User: The target is the bacterial isoprenoid biosynthesis protein ElbB.

Target sequence: MKKFAVVLSGCGQHDGSETHEVILTLLSLAQEKVKWEAFAPDAQSYVVNHLTATTDNEEKRSVIKESARLVRGKIKPLCEANISDFDAIIFPGGVGAVNTLCDWINNGVNFQFHPEVKCLIDNIVKLKKPTGFICIAPMMIPKIYKAAKLTIGNDKALAAQIQEMGCYHIDCSADDIVVDKENKVVSTPANMIANGIDEVYTGIKKLVKELVHLS

Starting minibinder: SLEDAIETFLKNFVANNFGGNPDAFLEMVVQGFGGGKIENPELARDPRLFHLYFRFQFGFAPEDAVPRDDDEDDEDRARRLAEFFRRLLARR

Predicted complex (target, then binder):
Amino acid sequence: MKKFAVVLSGCGQHDGSETHEVILTLLSLAQEKVKWEAFAPDAQSYVVNHLTATTDNEEKRSVIKESARLVRGKIKPLCEANISDFDAIIFPGGVGAVNTLCDWINNGVNFQFHPEVKCLIDNIVKLKKPTGFICIAPMMIPKIYKAAKLTIGNDKALAAQIQEMGCYHIDCSADDIVVDKENKVVSTPANMIANGIDEVYTGIKKLVKELVHLS
Amino acid sequence: SLEDAIETFLKNFVANNFGGNPDAFLEMVVQGFGGGKIENPELARDPRLFHLYFRFQFGFAPEDAVPRDDDEDDEDRARRLAEFFRRLLARR
């Protein structure tokens, strides 16, 4: 039986891991009879009021404690992850992927990974493990693999940044995936362009099935 | 209406992330979307954060809130976008 790692970055579209994307990923893993373990880095994050999409002044919360809400406490610190124990790794979207796992929000194409994430990524590359990236999370890929094929949907400005970083953006509908077979990287737009949770689910299901195939 | 929803979103975003100062927000739009750099911005004032929040709320990028003119460069488009947002923020 295969086992995947799921790397979380908080709880919420605007300040963490996107809640629908996480739950639909877990549903898809269950349907493929794949075991999973969740991980989150040691980090603090700003809190966003999701009713208004506004940052709640100076309150900060523990990323792993917020991520625990999505998985009913079944989560471990990212520094404890031994990537050799997993057949693939999935990075759900949400702003936390680019605000906590890396600092693209602040630094754009010059972003750097959180130290624990950098360590994980180096091991993923060394062990040639398949990876899946959902929604905005594919912005991480250009600093993992050169000349990779990926999607964030159809956003022209973000596609231009991906191309500036030396990768190939492929326009993609929410219910489909882009596969880079050489690097074993799968991406799907999800909430970057979806018109409903059913389209998000269709794309994520395809991503999980492809990761099973590649692993 | 779509314009009413954008107006509400912008007013809330400016109130909470720019201290209610529309001029500061509009400067971020002009510089951030016009190909300029905003060195080391405060997180809540970063154009990339606004871009993602807007896209998540409305399903399209902020730049697509206004039609593109055929001979327009990025700076001209960012100024037209800022003017559109200025009009919505001025409504009562």
């Amino acid at each position: 039986m295969k086992k995947f790692a799921v790397v979380l970055s908080g709880c919420g579209q605007h300040d963490g891991s996107e809640t629908h994307e996480v739950i639909l990923t877990l549903l898809s893993l269950a349907q493929e009879k794949v075991k999973w373990e969740a991980f989150a880095p040691d980090a603090q994050s700003y809190v966003v009021n999701h009713l208004t999409a506004t940052t709640d002044n100076e309150e900060k919360r523990s990323v792993i404690k917020e991520s625990a809400r999505l998985v009913r406490g079944k989560i471990k610190p990212l520094c404890e992850a031994n990537i050799s124990d997993f057949d693939a790794i999935i990075f759900p979207g949400g702003v936390g992927a680019v605000n906590t796992l890396c600092d693209w929000i602040n630094n754009g194409v010059n972003f750097q990974f959180h130290p624990e994430v950098k360590c994980l990524i180096d091991n993923i590359v060394k062990l040639k493990k398949p990876t899946g990236f959902i929604c905005i999370a594919p912005m991480m890929i250009p600093k993992i693999y050169k000349a990779a094929k990926l999607t964030i949907g159809n956003d022209k400005a973000l596609a231009a940044q991906i191309q500036e970083m030396g990768c190939y953006h492929i326009d993609c509908s929410a219910d489909d995936i882009v596969v880079d077979k050489e690097n074993k990287v799968v991406s799907t737009p999800a909430n970057m362009i979806a018109n409903g949770i059913d389209e998000v689910y269709t794309g994520i299901k395809k991503l999980v099935k492809e990761l099973v195939h590649l692993s | 209406s779509l314009e009413d929803a954008i107006e509400t979103f912008l007013k809330n975003f400016v109130a909470n992330n720019f201290g209610g100062n529309p001029d500061a927000f509009l400067e971020m739009v002009v510089q951030g979307f016009g190909g300029g750099k905003i060195e080391n911005p405060e997180l809540a004032r970063d154009p990339r954060l606004f871009h993602l929040y807007f896209r998540f709320q409305f399903g399209f990028a902020p730049e697509d809130a206004v039609p593109r003119d055929d001979d327009e460069d990025d700076e001209d488009r960012a100024r037209r976008l800022a003017e559109f947002f200025r009009r919505l923020l001025a409504r009562r």

Advisor: All structures and effects described here are computed predictions, unconfirmed by experiment.

User: What does the first step, N16Q+L52K, do?

Advisor: Predicted affinity decreases sharply. In the binder, Asn16 of helix 1 rests against target Thr54, and Leu52 of helix 3 against target Trp104 and Ile136. The variant cannot be placed reliably. Lysine probably suits that hydrophobic patch poorly, though neither substitution is tested alone.

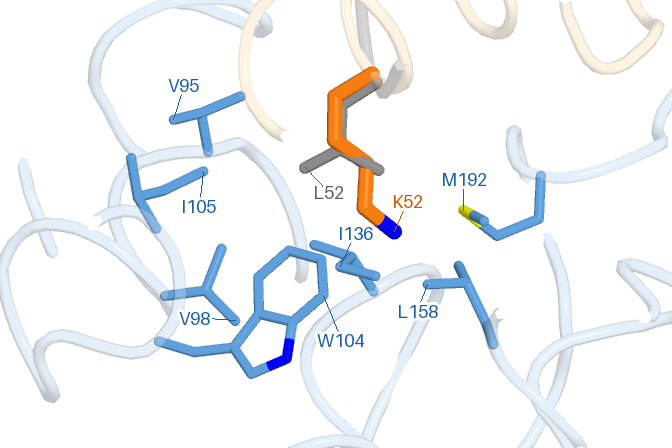
L52K is overlaid on the earlier pose near Trp104 and Ile136, with the old side chain gray, the new one orange and target residues blue. Only one of the repeated predictions is pictured each time, with dashes for its possible hydrogen bonds; the description keeps to bonds found in a majority of the models.

User: What about L43I+R48H?

Advisor: Predicted affinity is about the same, so the starting design remains the incumbent. In helix 3, Ile43 loses leucine's contacts with target Tyr46 and Ile105. His48 keeps arginine's packing and backbone hydrogen bonds with target Trp104 and Ile105, while losing Asn106 and Gly108. The lost contacts seem dispensable.

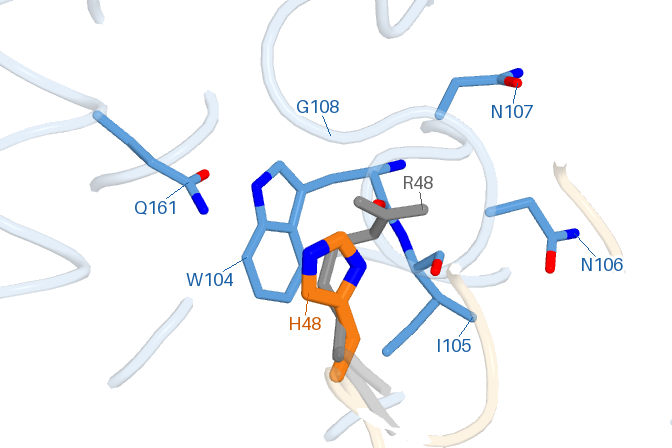
R48H is shown beside target Trp104, Ile105 and Asn106.

User: And R48H+F56N?

Advisor: The modelled interface deteriorates severely. Phe56, in helix 3, lies against target Gln13, Cys135 and Met192, whereas asparagine only grazes Gln13 and Asn191. His48 behaves as before and adds a hydrogen bond to target Gln161, making the lost ring the likelier cause.

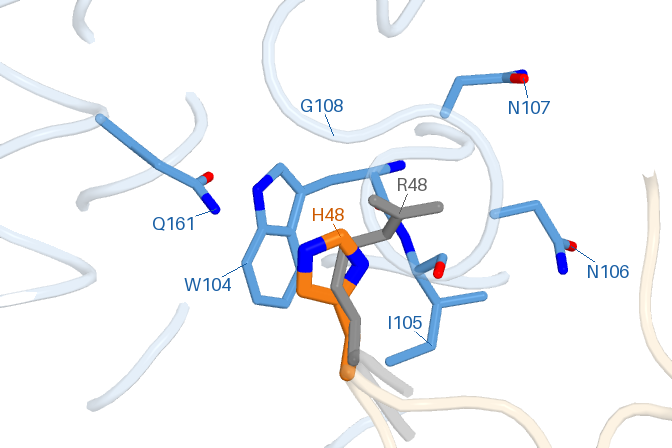
R48H appears with target Trp104, Ile105 and Gln161.

User: How does N12E+A44Y+F56R fare?

Advisor: It is expected to hurt greatly, and no dependable pose emerges. Binder Asn12 and Ala44 originally just brush target Thr52 and Thr55, respectively. Arginine brings charge into Phe56's partly nonpolar site, a plausible cost.

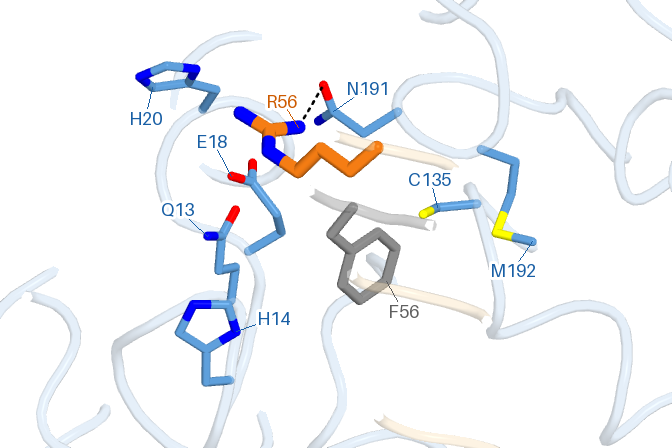
F56R is drawn among target Gln13, Cys135 and Met192.

User: What happens with N16L+F56L?

Advisor: The modelled interaction gets weaker. Leu16 touches target Thr55 as well as Thr54. Leu56 meets target Gln13 and Asn191, its backbone hydrogen-bonding to Gln13, but misses Cys135 and Met192. Binder Leu52 also trades target Trp104 for Val95 and Met192. Leucine may only partly replace the ring.

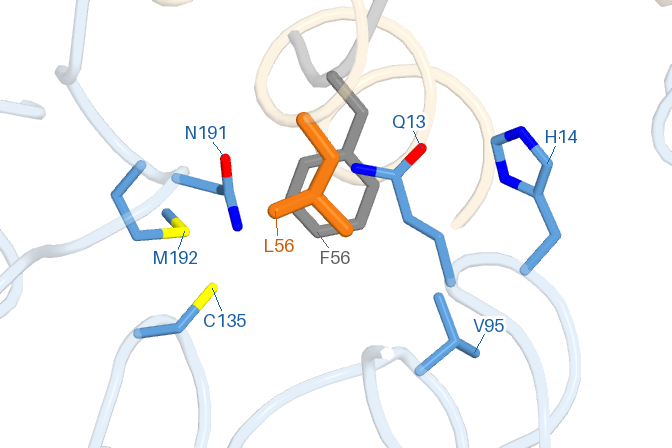
F56L is shown with target Gln13, Cys135 and Asn191.

User: And N12T+Y53E?

Advisor: This pair is predicted to weaken binding. Tyr53, in the binder's helix 3, hydrogen-bonds to the target's His14 backbone and lies against its His14, Ala53 and Val95. Glutamate bonds to and touches only His14, suggesting that the ring's breadth matters. Binder Thr12 gains target Ala53, while Leu52 again leaves target Trp104.

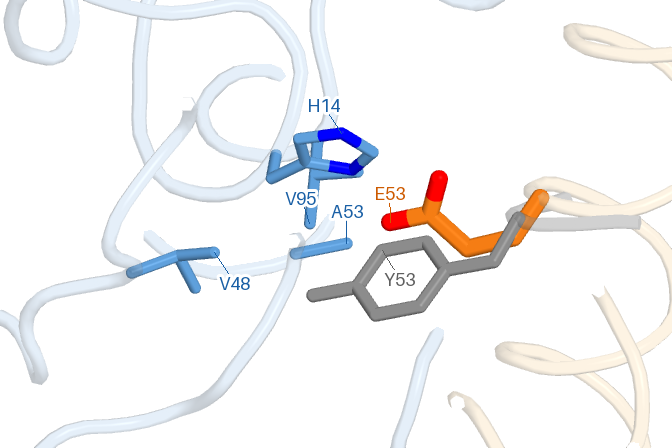
Y53E appears near target His14, Ala53 and Val95.

User: What does Y53F+F56I do?

Advisor: Predicted affinity decreases steeply. Phe53 still touches target His14 and Val95 but lacks the hydroxyl for the hydrogen bond, and Ile56 reaches only target Gln13. Either loss could matter; hydrophobicity alone appears insufficient for this pair.

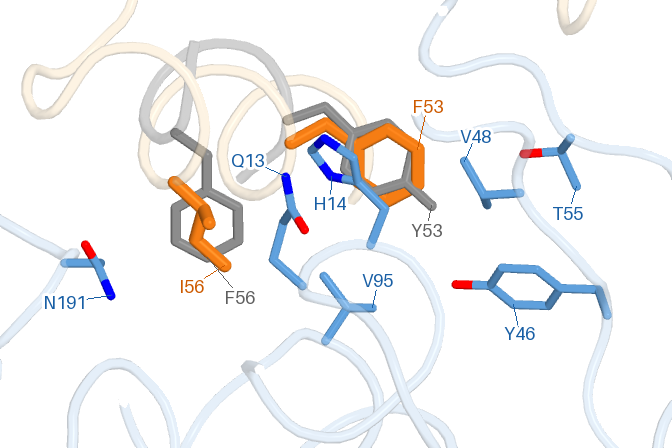
Y53F+F56I is drawn with target Gln13, His14 and Val95.

User: How about N16H+L43K+L49E?

Advisor: The modelled interaction holds roughly steady, and the incumbent stays. His16 keeps target Thr54, while Lys43 has no lasting contact. In helix 3, Glu49 preserves leucine's packing against target Ile105 and adds a hydrogen bond to Tyr46. These positions appear to tolerate polar side chains.

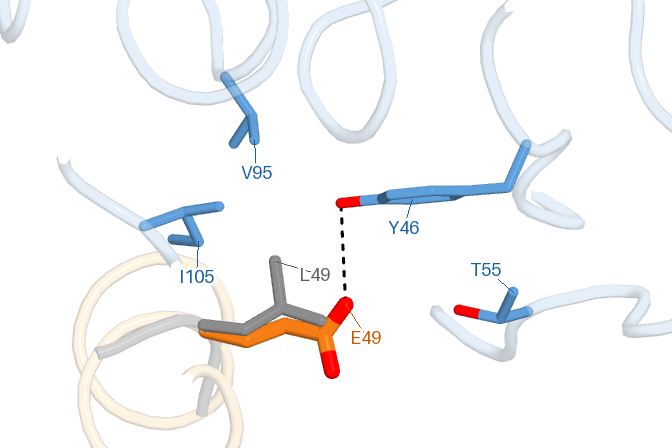
L49E is shown beside target Tyr46 and Ile105.

User: And P41A+Y53T+R55W?

Advisor: The modelled interface deteriorates greatly, leaving no trustworthy pose. In the incumbent, Arg55 of helix 3 forms a salt bridge with target Asp155 and hydrogen-bonds to Asn154 and the Met192 backbone. Pro41's backbone bonds to target Asn106. Tryptophan lacks arginine's charge and threonine lacks tyrosine's reach, so several losses may combine.

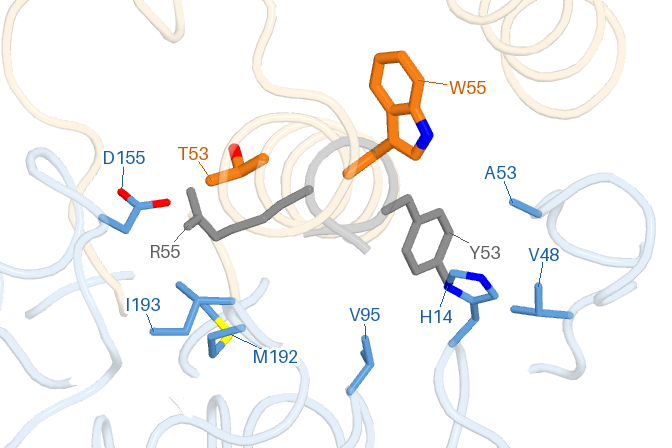
Y53T+R55W is overlaid on the earlier pose near target His14, Asp155 and Met192.

User: What comes of F56G+E63R?

Advisor: It is expected to hurt badly, and the binder's placement becomes uncertain. Glycine removes the ring that meets target Gln13, Cys135 and Met192, and may loosen the helix. E63R reverses a loop charge that only skims target Ala157.

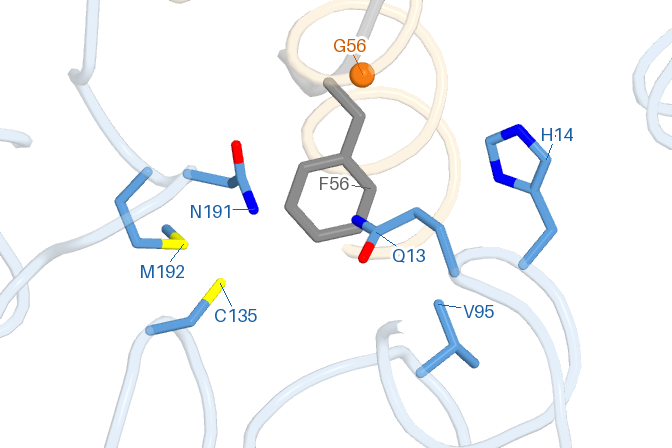
F56G appears with target Gln13, Cys135 and Met192.

User: And N12I+R55Q?

Advisor: The modelled interaction gets much weaker, with no reliable pose. Asn12, in helix 1, has little contact to lose. Glutamine is shorter than arginine and neutral, so losing the salt bridge to target Asp155 is a plausible explanation.

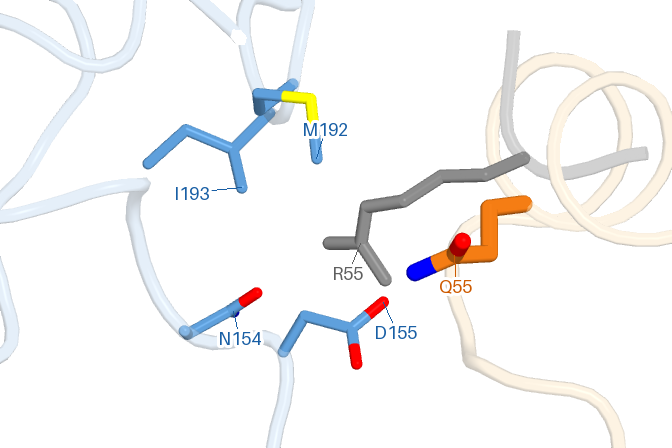
R55Q is superimposed on the earlier pose beside target Asn154, Asp155 and Met192.

User: What about R48L+E63W?

Advisor: This step is predicted to weaken binding greatly, and the pose is unresolved. Leucine's side chain cannot hydrogen-bond to the target backbone at Trp104 and Ile105, as arginine and histidine do. A bulky tryptophan near target Ala157 could also contribute.

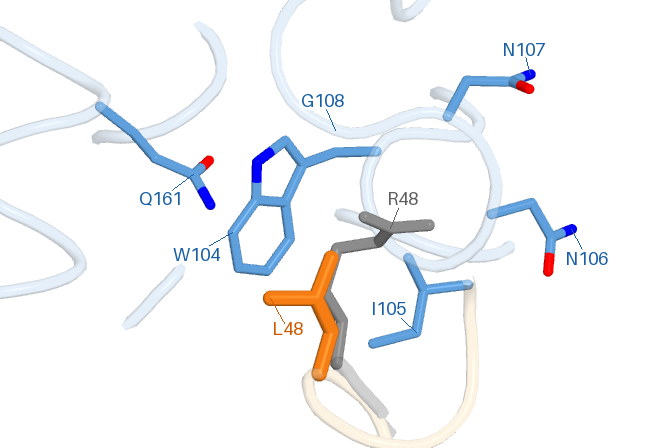
R48L is drawn near target Trp104, Ile105 and Asn106.

User: How does F13V+F56T do?

Advisor: Predicted affinity decreases markedly. Thr56 scarcely reaches target Gln13 and loses Cys135 and Met192. Binder position 13, in helix 1, has no stable target contact either way, though shrinking it might disturb the fold.

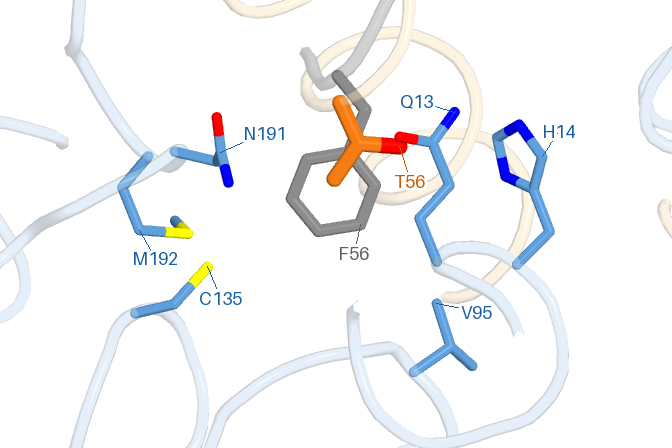
F56T is shown among target Gln13, Cys135 and Met192.

User: And N40D+D76A?

Advisor: The modelled interface improves, and this variant becomes the incumbent. Binder positions 40, in a loop, and 76, in helix 4, make no lasting target contact before or after, so their contacts do not explain the gain.

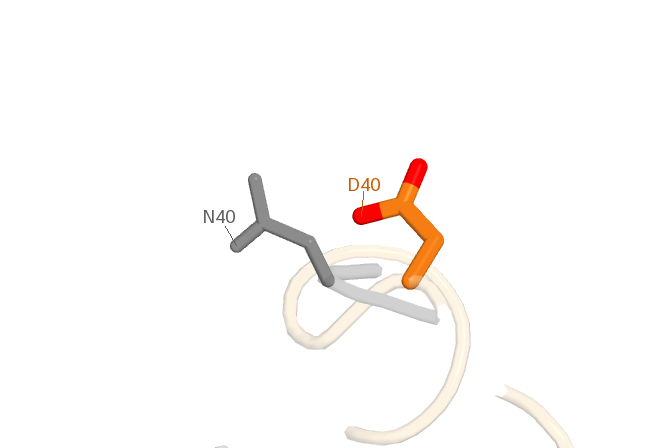
N40D is shown with no target residue close enough to draw.

User: What does R48H+F56L+G59V do?

Advisor: It is expected to hurt severely, and no credible pose results. His48 seemed tolerated earlier, whereas Leu56 removes a ring now resting against target Gln13, Val95 and Cys135. Valine may also strain the loop where Gly59 skims target Met192 and Ile193.

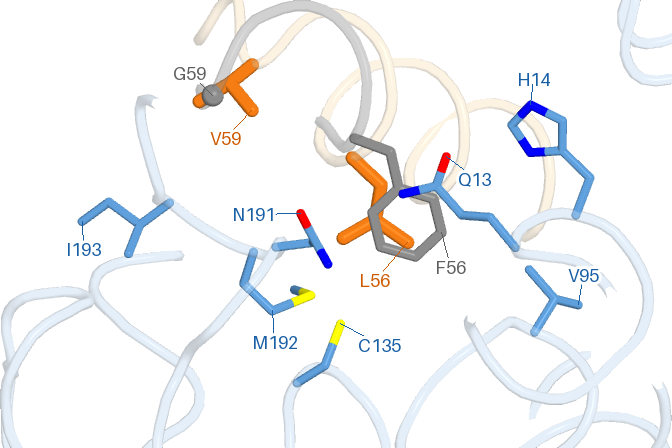
F56L+G59V is overlaid on the earlier pose near target Cys135, Met192 and Ile193.

User: And P41E+R48S?

Advisor: The modelled interaction gets far weaker. Glu41 loses proline's contacts with target Asn106. Ser48 still touches target Trp104 and Ile105 but drops the bonds to the Ile105 and Asn106 backbone. Binder Glu42 and Arg45 also lose hydrogen bonds to Asn106, and Arg45 to target Asn99, suggesting that a polar network unravels.

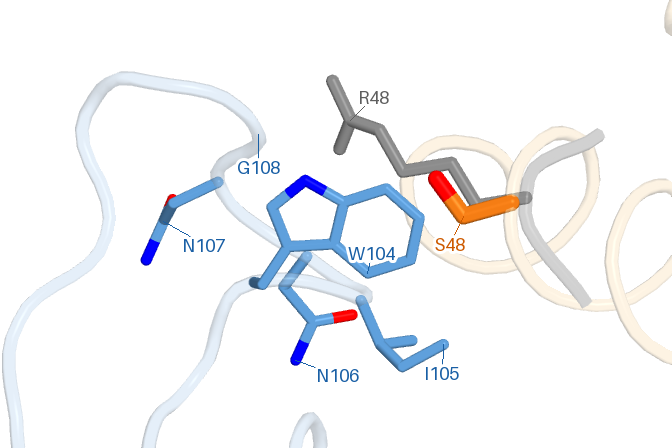
R48S appears beside target Trp104, Ile105 and Asn106.

User: What about D46K+G59N+R77H?

Advisor: Predicted affinity increases, and all three substitutions join the incumbent. Asn59 hydrogen-bonds to the backbone of target Ala194, where glycine had only glancing contacts nearby. Positions 46 and 77, in binder helices 3 and 4, have no steady target partner before or after. The new bond may contribute, but so may the altered charges.

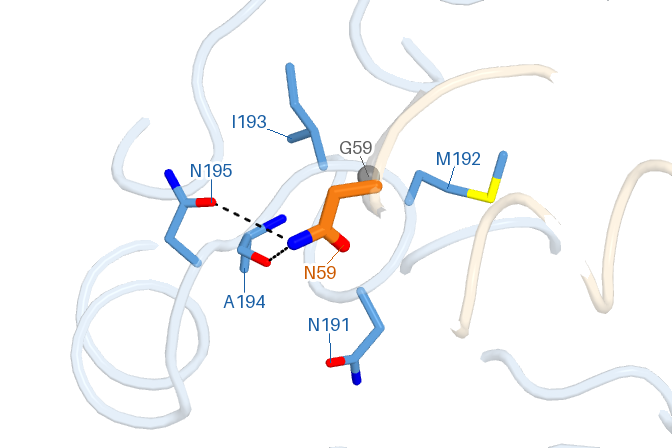
G59N is drawn with target Met192, Ile193 and Ala194.

User: And A44M+R55Q+A61V?

Advisor: The modelled interface deteriorates sharply. Gln55 bonds to the target backbone at Asn191 and Met192 but loses the Asn154 hydrogen bond and Asp155 salt bridge. Val61, in a loop, lies against that aspartate without balancing its charge, and Met44 merely brushes target Ile105. The missing positive charge is again a likely cost.

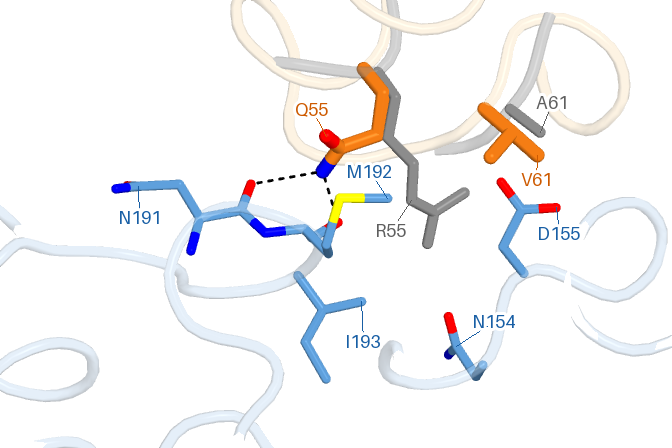
R55Q+A61V is shown near target Asn154, Asp155 and Met192.

User: Which design is best overall?

Advisor: The incumbent carrying N40D+D46K+G59N+D76A+R77H, which has a confidently modelled interface and is predicted to bind far more strongly than the start.

Final sequence: SLEDAIETFLKNFVANNFGGNPDAFLEMVVQGFGGGKIEDPELARKPRLFHLYFRFQFNFAPEDAVPRDDDEDDEAHARRLAEFFRRLLARR

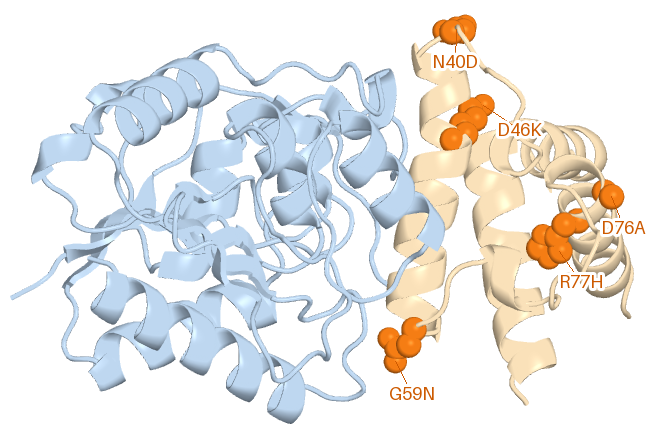
The final complex shows the target in pale blue, the binder in pale orange and the changed side chains as orange spheres.

User: What does this target want from a binder?

Advisor: The predictions favor an interface carried by helix 3, although every step combines substitutions, so individual preferences are inferred. They favor hydrophobic Leu52 against target Trp104 and Ile136, Tyr53 with its ring and hydroxyl at target His14, positive Arg55 at target Asp155, and aromatic Phe56 against target Gln13 and Cys135.

Around that core, they favor arginine or histidine at 48 to bond with the target backbone near Ile105, Pro41 and Arg45 beside target Asn106, and polar Asn59 reaching target Ala194. Binder positions 16, 43 and 49 appear more permissive. The changes to avoid are those that accompany weaker predicted binding: charge at 52, replacing Tyr53 or Phe56, neutralizing 55, and a side chain at 48 that cannot bond to the target backbone.